# Substitutions in an antibody Fv against a MarR family regulator

The binder covers a mostly helical surface on a MarR family DNA-binding transcriptional regulator from Streptosporangiales. Threonines, alanines and leucines make up much of the patch, alongside a few charged side chains and short stretches of loop.

Target sequence: MSLNPKIVGQAEDAHEAVLVRALATTGVTKQHWIALTLAATATDPAPTGEPAARLSQALRSADPAQVRQILDDLVTAGLLTTEHAVTPAGQELFARVRAETGQVVARAYAGIPADDLRTAARVLELVTSRLDREA

Starting Fv: VH: QVQLVQSGAEVKKPGASVKVSCKASGYNSLFIWINWVRQAPGQGLEWMGEILMEAGVTYYDEKFQGRVTMTRDTSISTAYMELSRLRSDDTAVYYCARRILLSKDGLDYWGQGTTVTVSS VL: DIQMTQSPSFLSASVGDRVTITCRASQSVGNYLAWYQQKPEKAPKRLIYKASTLQSGVPSRFSGSGSGTEFTLTISSLQPEDFATYYCQQLYSAVHTFGQGTKLEIK

The two are predicted to dock like this:
């Protein structure tokens, strides 16, 4: 059949599996990865006041203890500062995982016509925007 | 394959220092903690501390605080444990062992051990 | 430091016996407990982590159970190669304390 929620979910799961395999030897969970990614891709130095709120939103979690534990794990390992900015070690881990996953994803997308990829992106963005208005 | 290789046996006099090395090789030698665990003759395992290879962050057991220093050289994937002001009761086998970065699963790979003998 | 107390300290048993070793923590460690086997003049080897997860390559006759403050290691049918000293270790706190060991000897 055509594009549907099951196909979208299966595609997301396949991408996640690539990430999980890249993280497998480090002990970094997806939740730790999301926190590291937010810190490593922040455009301003250490946005003040709300790293836990940004992480809670990204994790879709209302549990402050879980969010604090994730941040504390990364600080203890030297991947974030106590202000939750990314450290050089954190940046190196981020860059390595991103490069590894990027190579796998690039191979999976290779040979797909560019027009098909552009159409898929447009459709998914549109559906996402429409669903977000229903919330 | 993952492997931890330690430096050779040492004989020291009381009051001296000893520095034991542990070279990590294999898949992940950077995002790991190198733990140091010693065992006196006929005794059990005693955890001394750990160092994160990437960042150099250290945690020590309080009984060794002030006498132990853990360092690393990431360019050769090697951790070091230095114990100063040696006493005869520091005679032991000193092991290095690996803990994965954020894991609480324990020590999955161990070095072969380094015998340190402290005698007059 | 969290104190880890093993019992018994010494155990004498025969090949084929079922053996149980207990580890008690001075405060809750959740399931952050590992078990190690050490043979004479050899480095320890991890058998079990997270209280009950068997390390790959470890025979299925080994099992672990417990949580909080009380943990057990069980060998269902003792083999000649199982005569060794066994240690528990907690990984809940920053100081990763070992138990004092249980020496398992041939009867």
């Amino acid at each position: 059949m055509s594009l549907n929620p099951k196909i979208v979910g299966q595609a997301e799961d396949a991408h996640e599996a690539v990430l999980v395999r890249a993280l497998a030897t480090t002990g970094v969970t997806k939740q730790h990865w999301i926190a590291l990614t937010l810190a490593a891709t922040a455009t301003d130095p250490a946005p003040t006041g709300e790293p836990a709120a940004r992480l809670s939103q990204a994790l879709r979690s209302a549990d402050p203890a879980q969010v604090r534990q994730i941040l504390d794990d990364l600080v203890t390992a030297g991947l974030l500062t106590t202000e939750h900015a990314v450290t050089p070690a954190g940046q190196e881990l981020f860059a390595r995982v991103r490069a590894e996953t990027g190579q796998v994803v690039a191979r999976a997308y290779a040979g797909i016509p560019a027009d098909d990829l552009r159409t898929a992106a447009r459709v998914l963005e549109l559906v996402t925007s429409r669903l977000d208005r229903e919330a | 394959q993952v492997q931890l290789v330690q430096s050779g046996a040492e004989v020291k006099k009381p009051g001296a220092s000893v520095k034991v090395s542990c070279k990590a090789s294999g898949y992940n030698s950077l995002f790991i903690w190198i733990n140091w665990v010693r065992q006196a003759p006929g005794q059990g395992l005693e955890w001394m501390g750990e160092i994160l290879m990437e960042a150099g962050v250290t945690y020590y057991d309080e009984k060794f605080q002030g006498r132990v220093t853990m360092t690393r050289d990431t360019s050769i994937s090697t951790a070091y444990m230095e114990l100063s002001r040696l006493r005869s009761d520091d005679t032991a086998v000193y092991y290095c062992a690996r803990r994965i970065l954020l894991s609480k699963d324990g020590l999955d790979y161990w070095g072969q051990g380094t015998t340190v003998t402290v005698s007059s | 430091d969290i104190q880890m107390t093993q019992s018994p300290s010494f155990l004498s048993a025969s090949v084929g016996d079922r053996v149980t070793i207990t580890c008690r923590a001075s405060q809750s460690v959740g399931n952050y407990l590992a078990w190690y086997q050490q043979k004479p003049e050899k480095a320890p080897k991890r058998l079990i982590y997270k209280a009950s997860t068997l390390q790959s390559g470890v025979p299925s006759r080994f099992s672990g159970s417990g949580s909080g403050t009380e943990f057990t290691l069980t060998i269902s049918s003792l083999q000649p190669e199982d005569f060794a000293t066994y240690y528990c270790q907690q990984l809940y706190s920053a100081v990763h304390t070992f138990g004092q060991g249980t020496k398992l000897e041939i009867k």

Every structure and outcome here is a computer prediction, with no binding measured. Binder residues are marked VH or VL, and unmarked residues belong to the target. Numbering runs sequentially along each chain.

## Step 1: VH L102Q

Q: What does VH L102Q, a polar substitution in CDR-H3, do?

A: It brings a large predicted loss against the starting design. The leucine rests against G27, V28 and H32. The variant cannot be placed reliably, but its amide probably suits this snug site poorly.

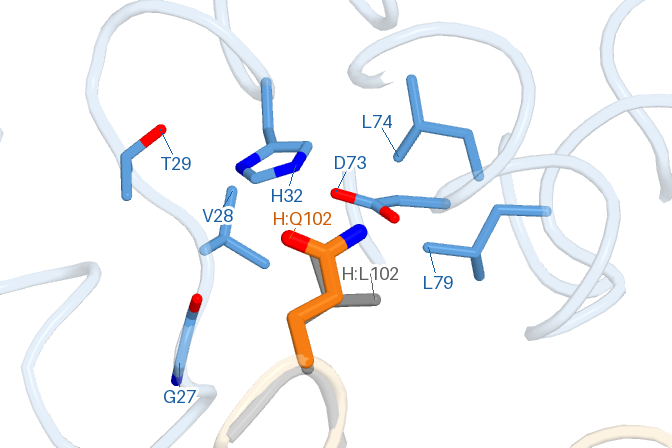
VH L102Q laid onto the earlier pose near G27, V28 and H32, with the old side chain gray, the new one orange and target residues blue. Each close-up shows one of several predicted models, with close polar atoms joined by dashes; the description keeps to bonds found in a majority of the models.

## Step 2: VH W33F

Q: How does a smaller aromatic in CDR-H1, VH W33F, fare?

A: It scores below the start. The tryptophan lies against A77, which a single ring may cover less well, though the new geometry is uncertain.

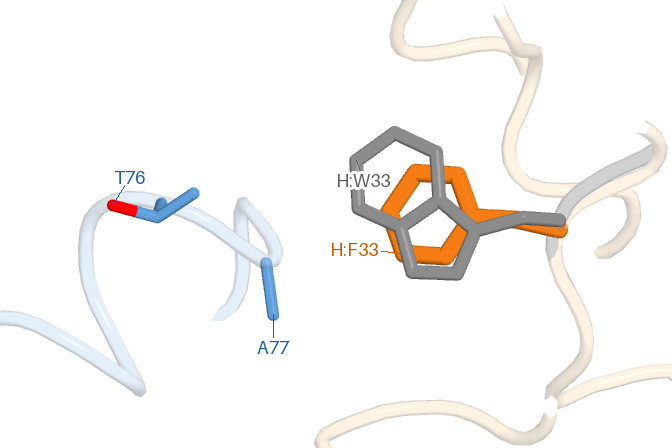
VH W33F beside T76 and A77.

## Step 3: VH L102I

Q: What about exchanging leucine for its isomer, VH L102I?

A: This is predicted to impair binding, though less than glutamine. No dependable pose emerges. Since isoleucine is similarly hydrophobic, the site at G27, V28 and H32 seems to select for shape too.

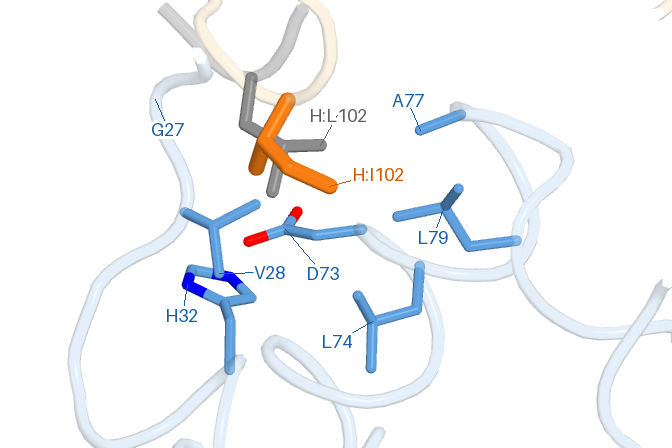
VH L102I near G27, V28 and H32.

## Step 4: VH F31I

Q: What happens when VH F31I makes a CDR-H1 position aliphatic?

A: The result is a predicted loss. Phenylalanine meets E92 and L93 in the starting design. The shorter isoleucine may not span that surface, although its placement is unresolved.

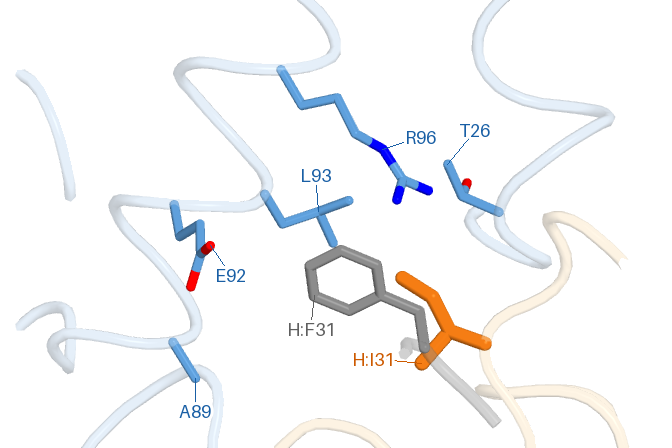
VH F31I near T26, E92, L93 and R96.

## Step 5: VH I100E

Q: How does CDR-H3 respond to the negative charge of VH I100E?

A: The substitution is predicted to be damaging. Isoleucine leans on T26, and partly burying a carboxylate there would plausibly be costly. There is no reliable structure to check this against.

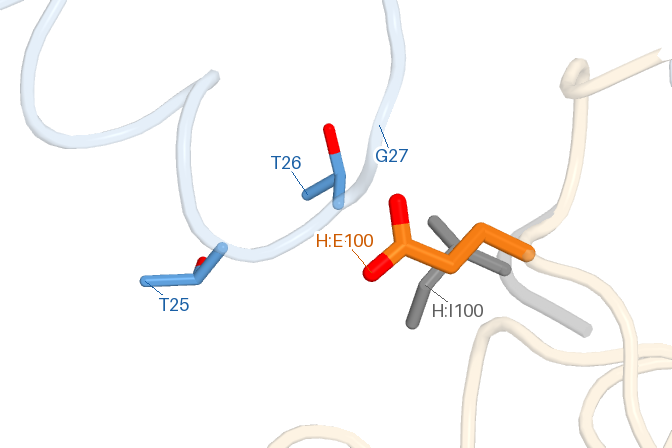
VH I100E beside T25, T26 and G27.

## Step 6: VH A55L

Q: What comes of enlarging a CDR-H2 side chain with VH A55L?

A: The variant scores far below the start. Alanine only grazes A89, but a light contact need not mean spare room. Leucine may crowd the interface, though its position is unclear.

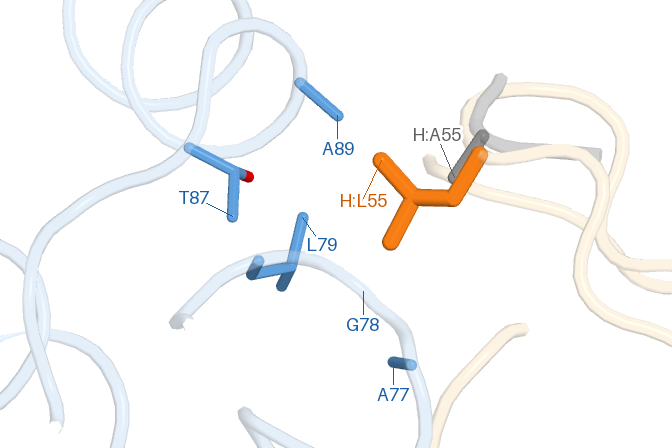
VH A55L laid onto the earlier pose near G78, L79 and A89.

## Step 7: VH L101Y

Q: How does VH L101Y, adding a ring to CDR-H3, compare?

A: It is predicted to impair binding severely. Leucine lightly touches T26, V28, A77, L79 and L93. The variant has no convincing pose, and tyrosine may be too bulky or polar for these largely nonpolar surroundings.

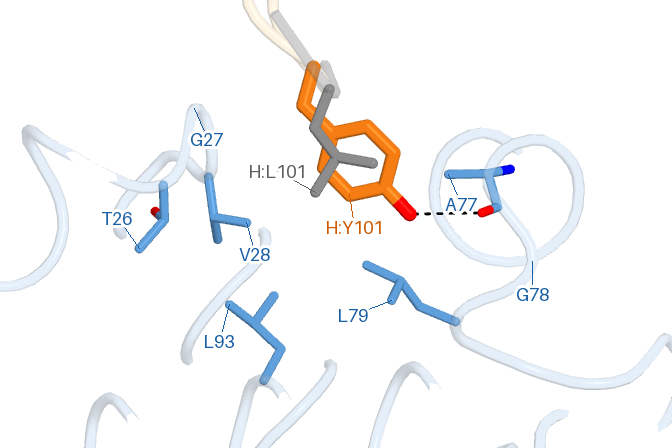
VH L101Y among T26, V28, A77, L79 and L93.

## Step 8: VH L101I

Q: And VH L101I, at the same position?

A: It also scores below the start, by less than tyrosine. Its contacts are uncertain, but with volume unchanged, branching nearer the backbone probably fits less well among V28, A77 and L79.

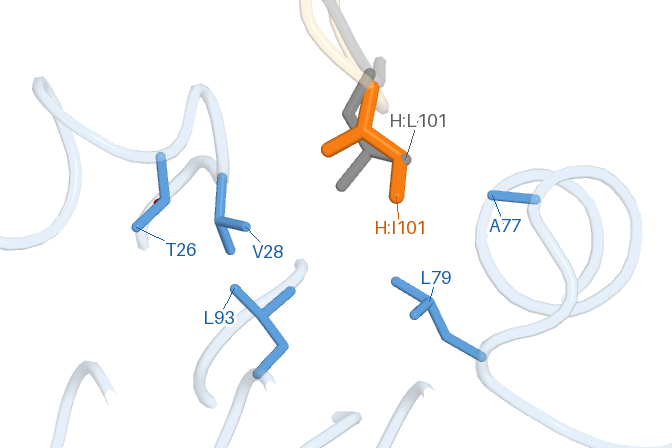
VH L101I among V28, A77 and L79.

## Step 9: VL A94K

Q: What does a long, charged side chain in CDR-L3, VL A94K, do?

A: It gives a predicted gain and is carried forward in the best design so far. Alanine has no consistent target contact, whereas lysine reaches T76. It forms no salt bridge with the target, so its length may matter more than its charge.

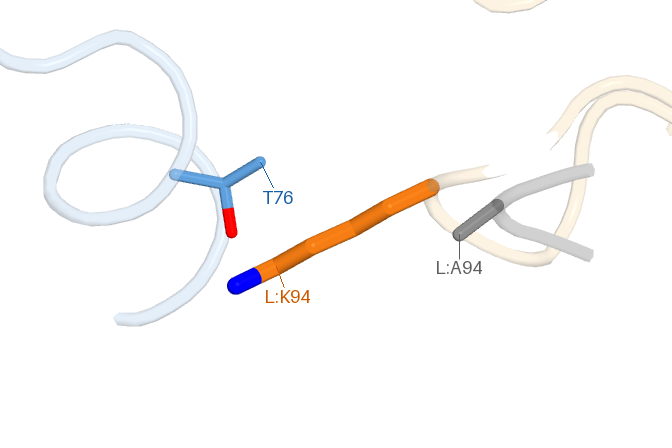
VL A94K beside T76.

## Step 10: VH F31L

Q: With VL K94 in place, how does VH F31L fare?

A: It scores below the best design so far. Leucine keeps L93 and trades E92 for T26. Elsewhere, VH E54 gains a salt bridge to R96, while VL K94 leaves T76. Both aliphatic replacements fall short, suggesting that the flat ring matters.

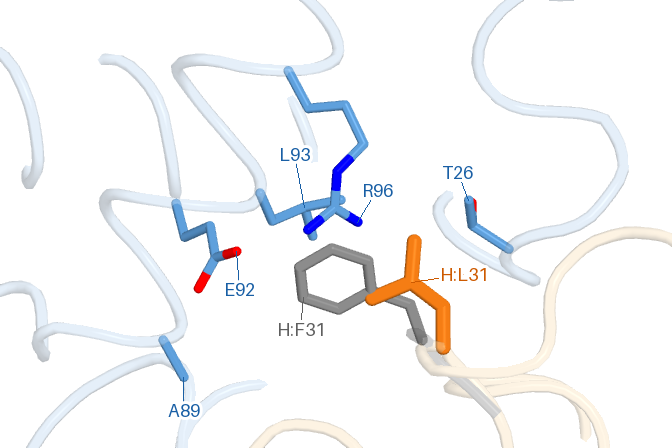
VH F31L near T26, E92, L93 and R96.

## Step 11: VH Y59F

Q: What follows when VH Y59F removes a hydroxyl from CDR-H2?

A: A predicted loss follows. The ring still meets T76, but the hydrogen bond to that residue's backbone disappears. So do the contacts of VH W33 with A77 and VL K94 with T76, and the salt bridge from VH K104 to D73. The hydroxyl appears to steady this side of the interface.

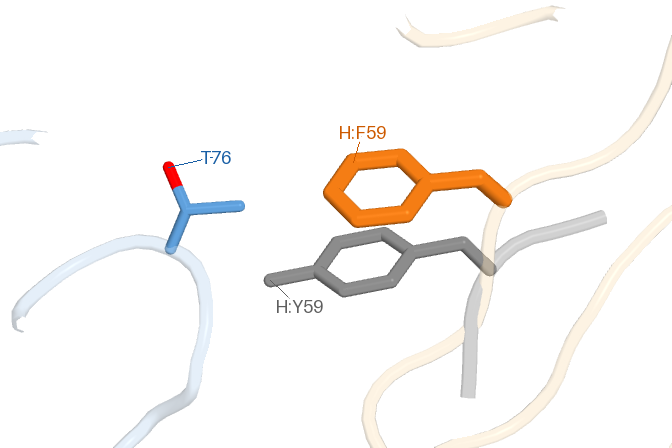
VH Y59F beside T76.

## Step 12: VH L52S

Q: How does a small polar residue in CDR-H2, VH L52S, compare?

A: It is predicted to be advantageous and joins VL A94K in the best design so far. At this stage leucine only brushes A77, as does serine. The new packing is elsewhere: VH F31 against T26, and VH L101 against A77 and L79. Removing bulk may let these neighbours settle closer.

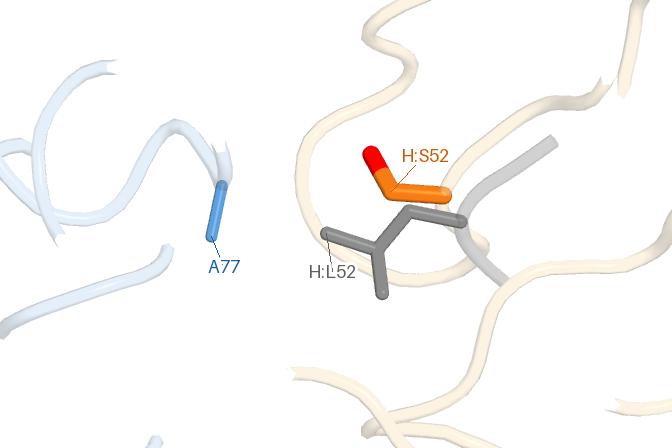
VH L52S beside A77.

## Step 13: VH E54L

Q: What does trading a CDR-H2 acid for a hydrophobic residue, VH E54L, do?

A: It is predicted to improve binding and is kept. Glutamate sits against A89 and the similarly charged E92. Leucine retains both contacts and adds L93, while VH L30 gains R96. Relief of charge repulsion and better nonpolar packing probably both contribute.

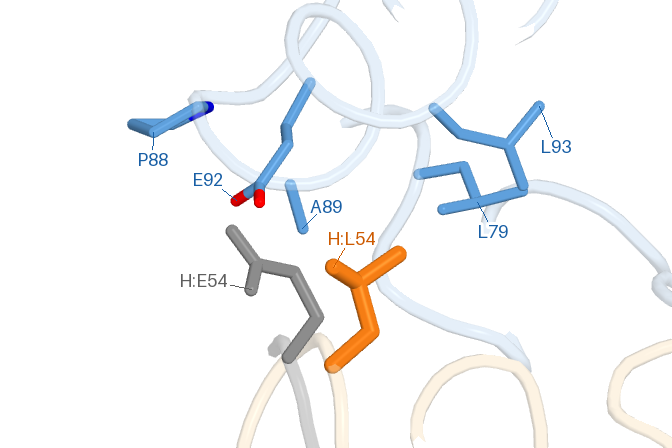
VH E54L near A89, E92 and L93.

## Step 14: VH F31Y

Q: What is the effect of adding a hydroxyl through VH F31Y?

A: It is predicted to be tolerated, scoring about level with the best design so far, and is not kept. Tyrosine holds T26 and L93, but both it and VH L30 lose contact with R96. This fits a preference for an aromatic ring, with no evident benefit from the hydroxyl.

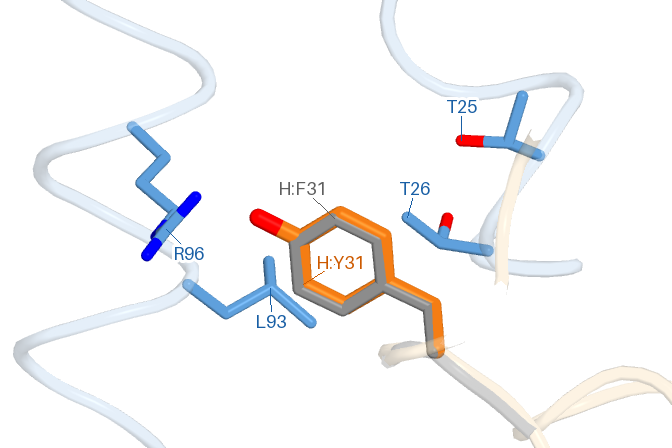
VH F31Y near T26, L93 and R96.

## Step 15: VH Y27F

Q: And removing a CDR-H1 hydroxyl through VH Y27F?

A: Predicted binding is essentially unchanged, and tyrosine stays. Phenylalanine loses steady contact with T25, and VH N28 loses both its packing there and its hydrogen bond to the T25 backbone. These losses do not explain the level outcome, unless this edge contributes little.

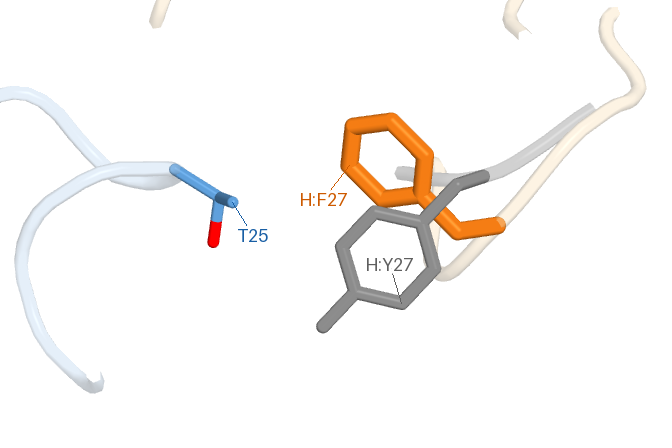
VH Y27F beside T25.

## VH L52S/E54L with VL A94K

The best design overall combines VH L52S/E54L with VL A94K. It scores far above the start, and its interface is predicted with confidence.

Final Fv: VH: QVQLVQSGAEVKKPGASVKVSCKASGYNSLFIWINWVRQAPGQGLEWMGEISMLAGVTYYDEKFQGRVTMTRDTSISTAYMELSRLRSDDTAVYYCARRILLSKDGLDYWGQGTTVTVSS VL: DIQMTQSPSFLSASVGDRVTITCRASQSVGNYLAWYQQKPEKAPKRLIYKASTLQSGVPSRFSGSGSGTEFTLTISSLQPEDFATYYCQQLYSKVHTFGQGTKLEIK

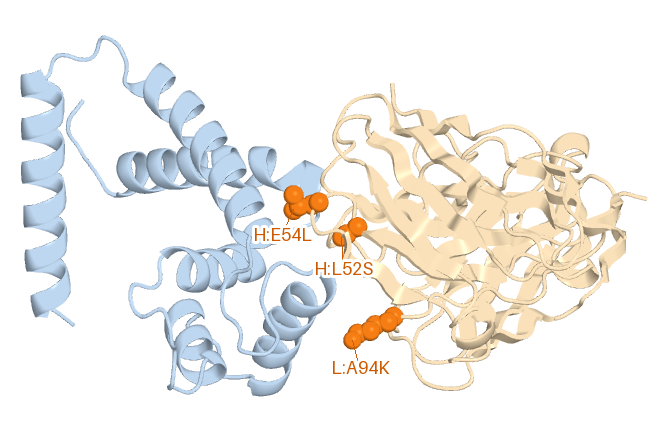
The final complex, with the target pale blue, the binder pale orange and the side chains of VH L52S/E54L and VL A94K as orange spheres.

The predictions favor a closely fitted hydrophobic centre: VH I100 on T26, VH L101 on A77 and L79, and VH L102 against G27, V28 and H32. Around it they favor an aromatic at VH 31, tryptophan at VH 33, leucine at VH 54 and small residues at VH 52 and VH 55. Support comes from the VH Y59 hydrogen bond to the T76 backbone, the reach of VL K94 to T76, and the modelled salt bridge between D73 and VH K104, a position not varied here.

The changes to avoid are acids at VH 54 or VH 100, glutamine at VH 102, extra bulk at VH 55 or VH 101, and loss of the VH Y59 hydroxyl. At VH 101 and VH 102, even isoleucine in place of leucine is predicted to weaken binding.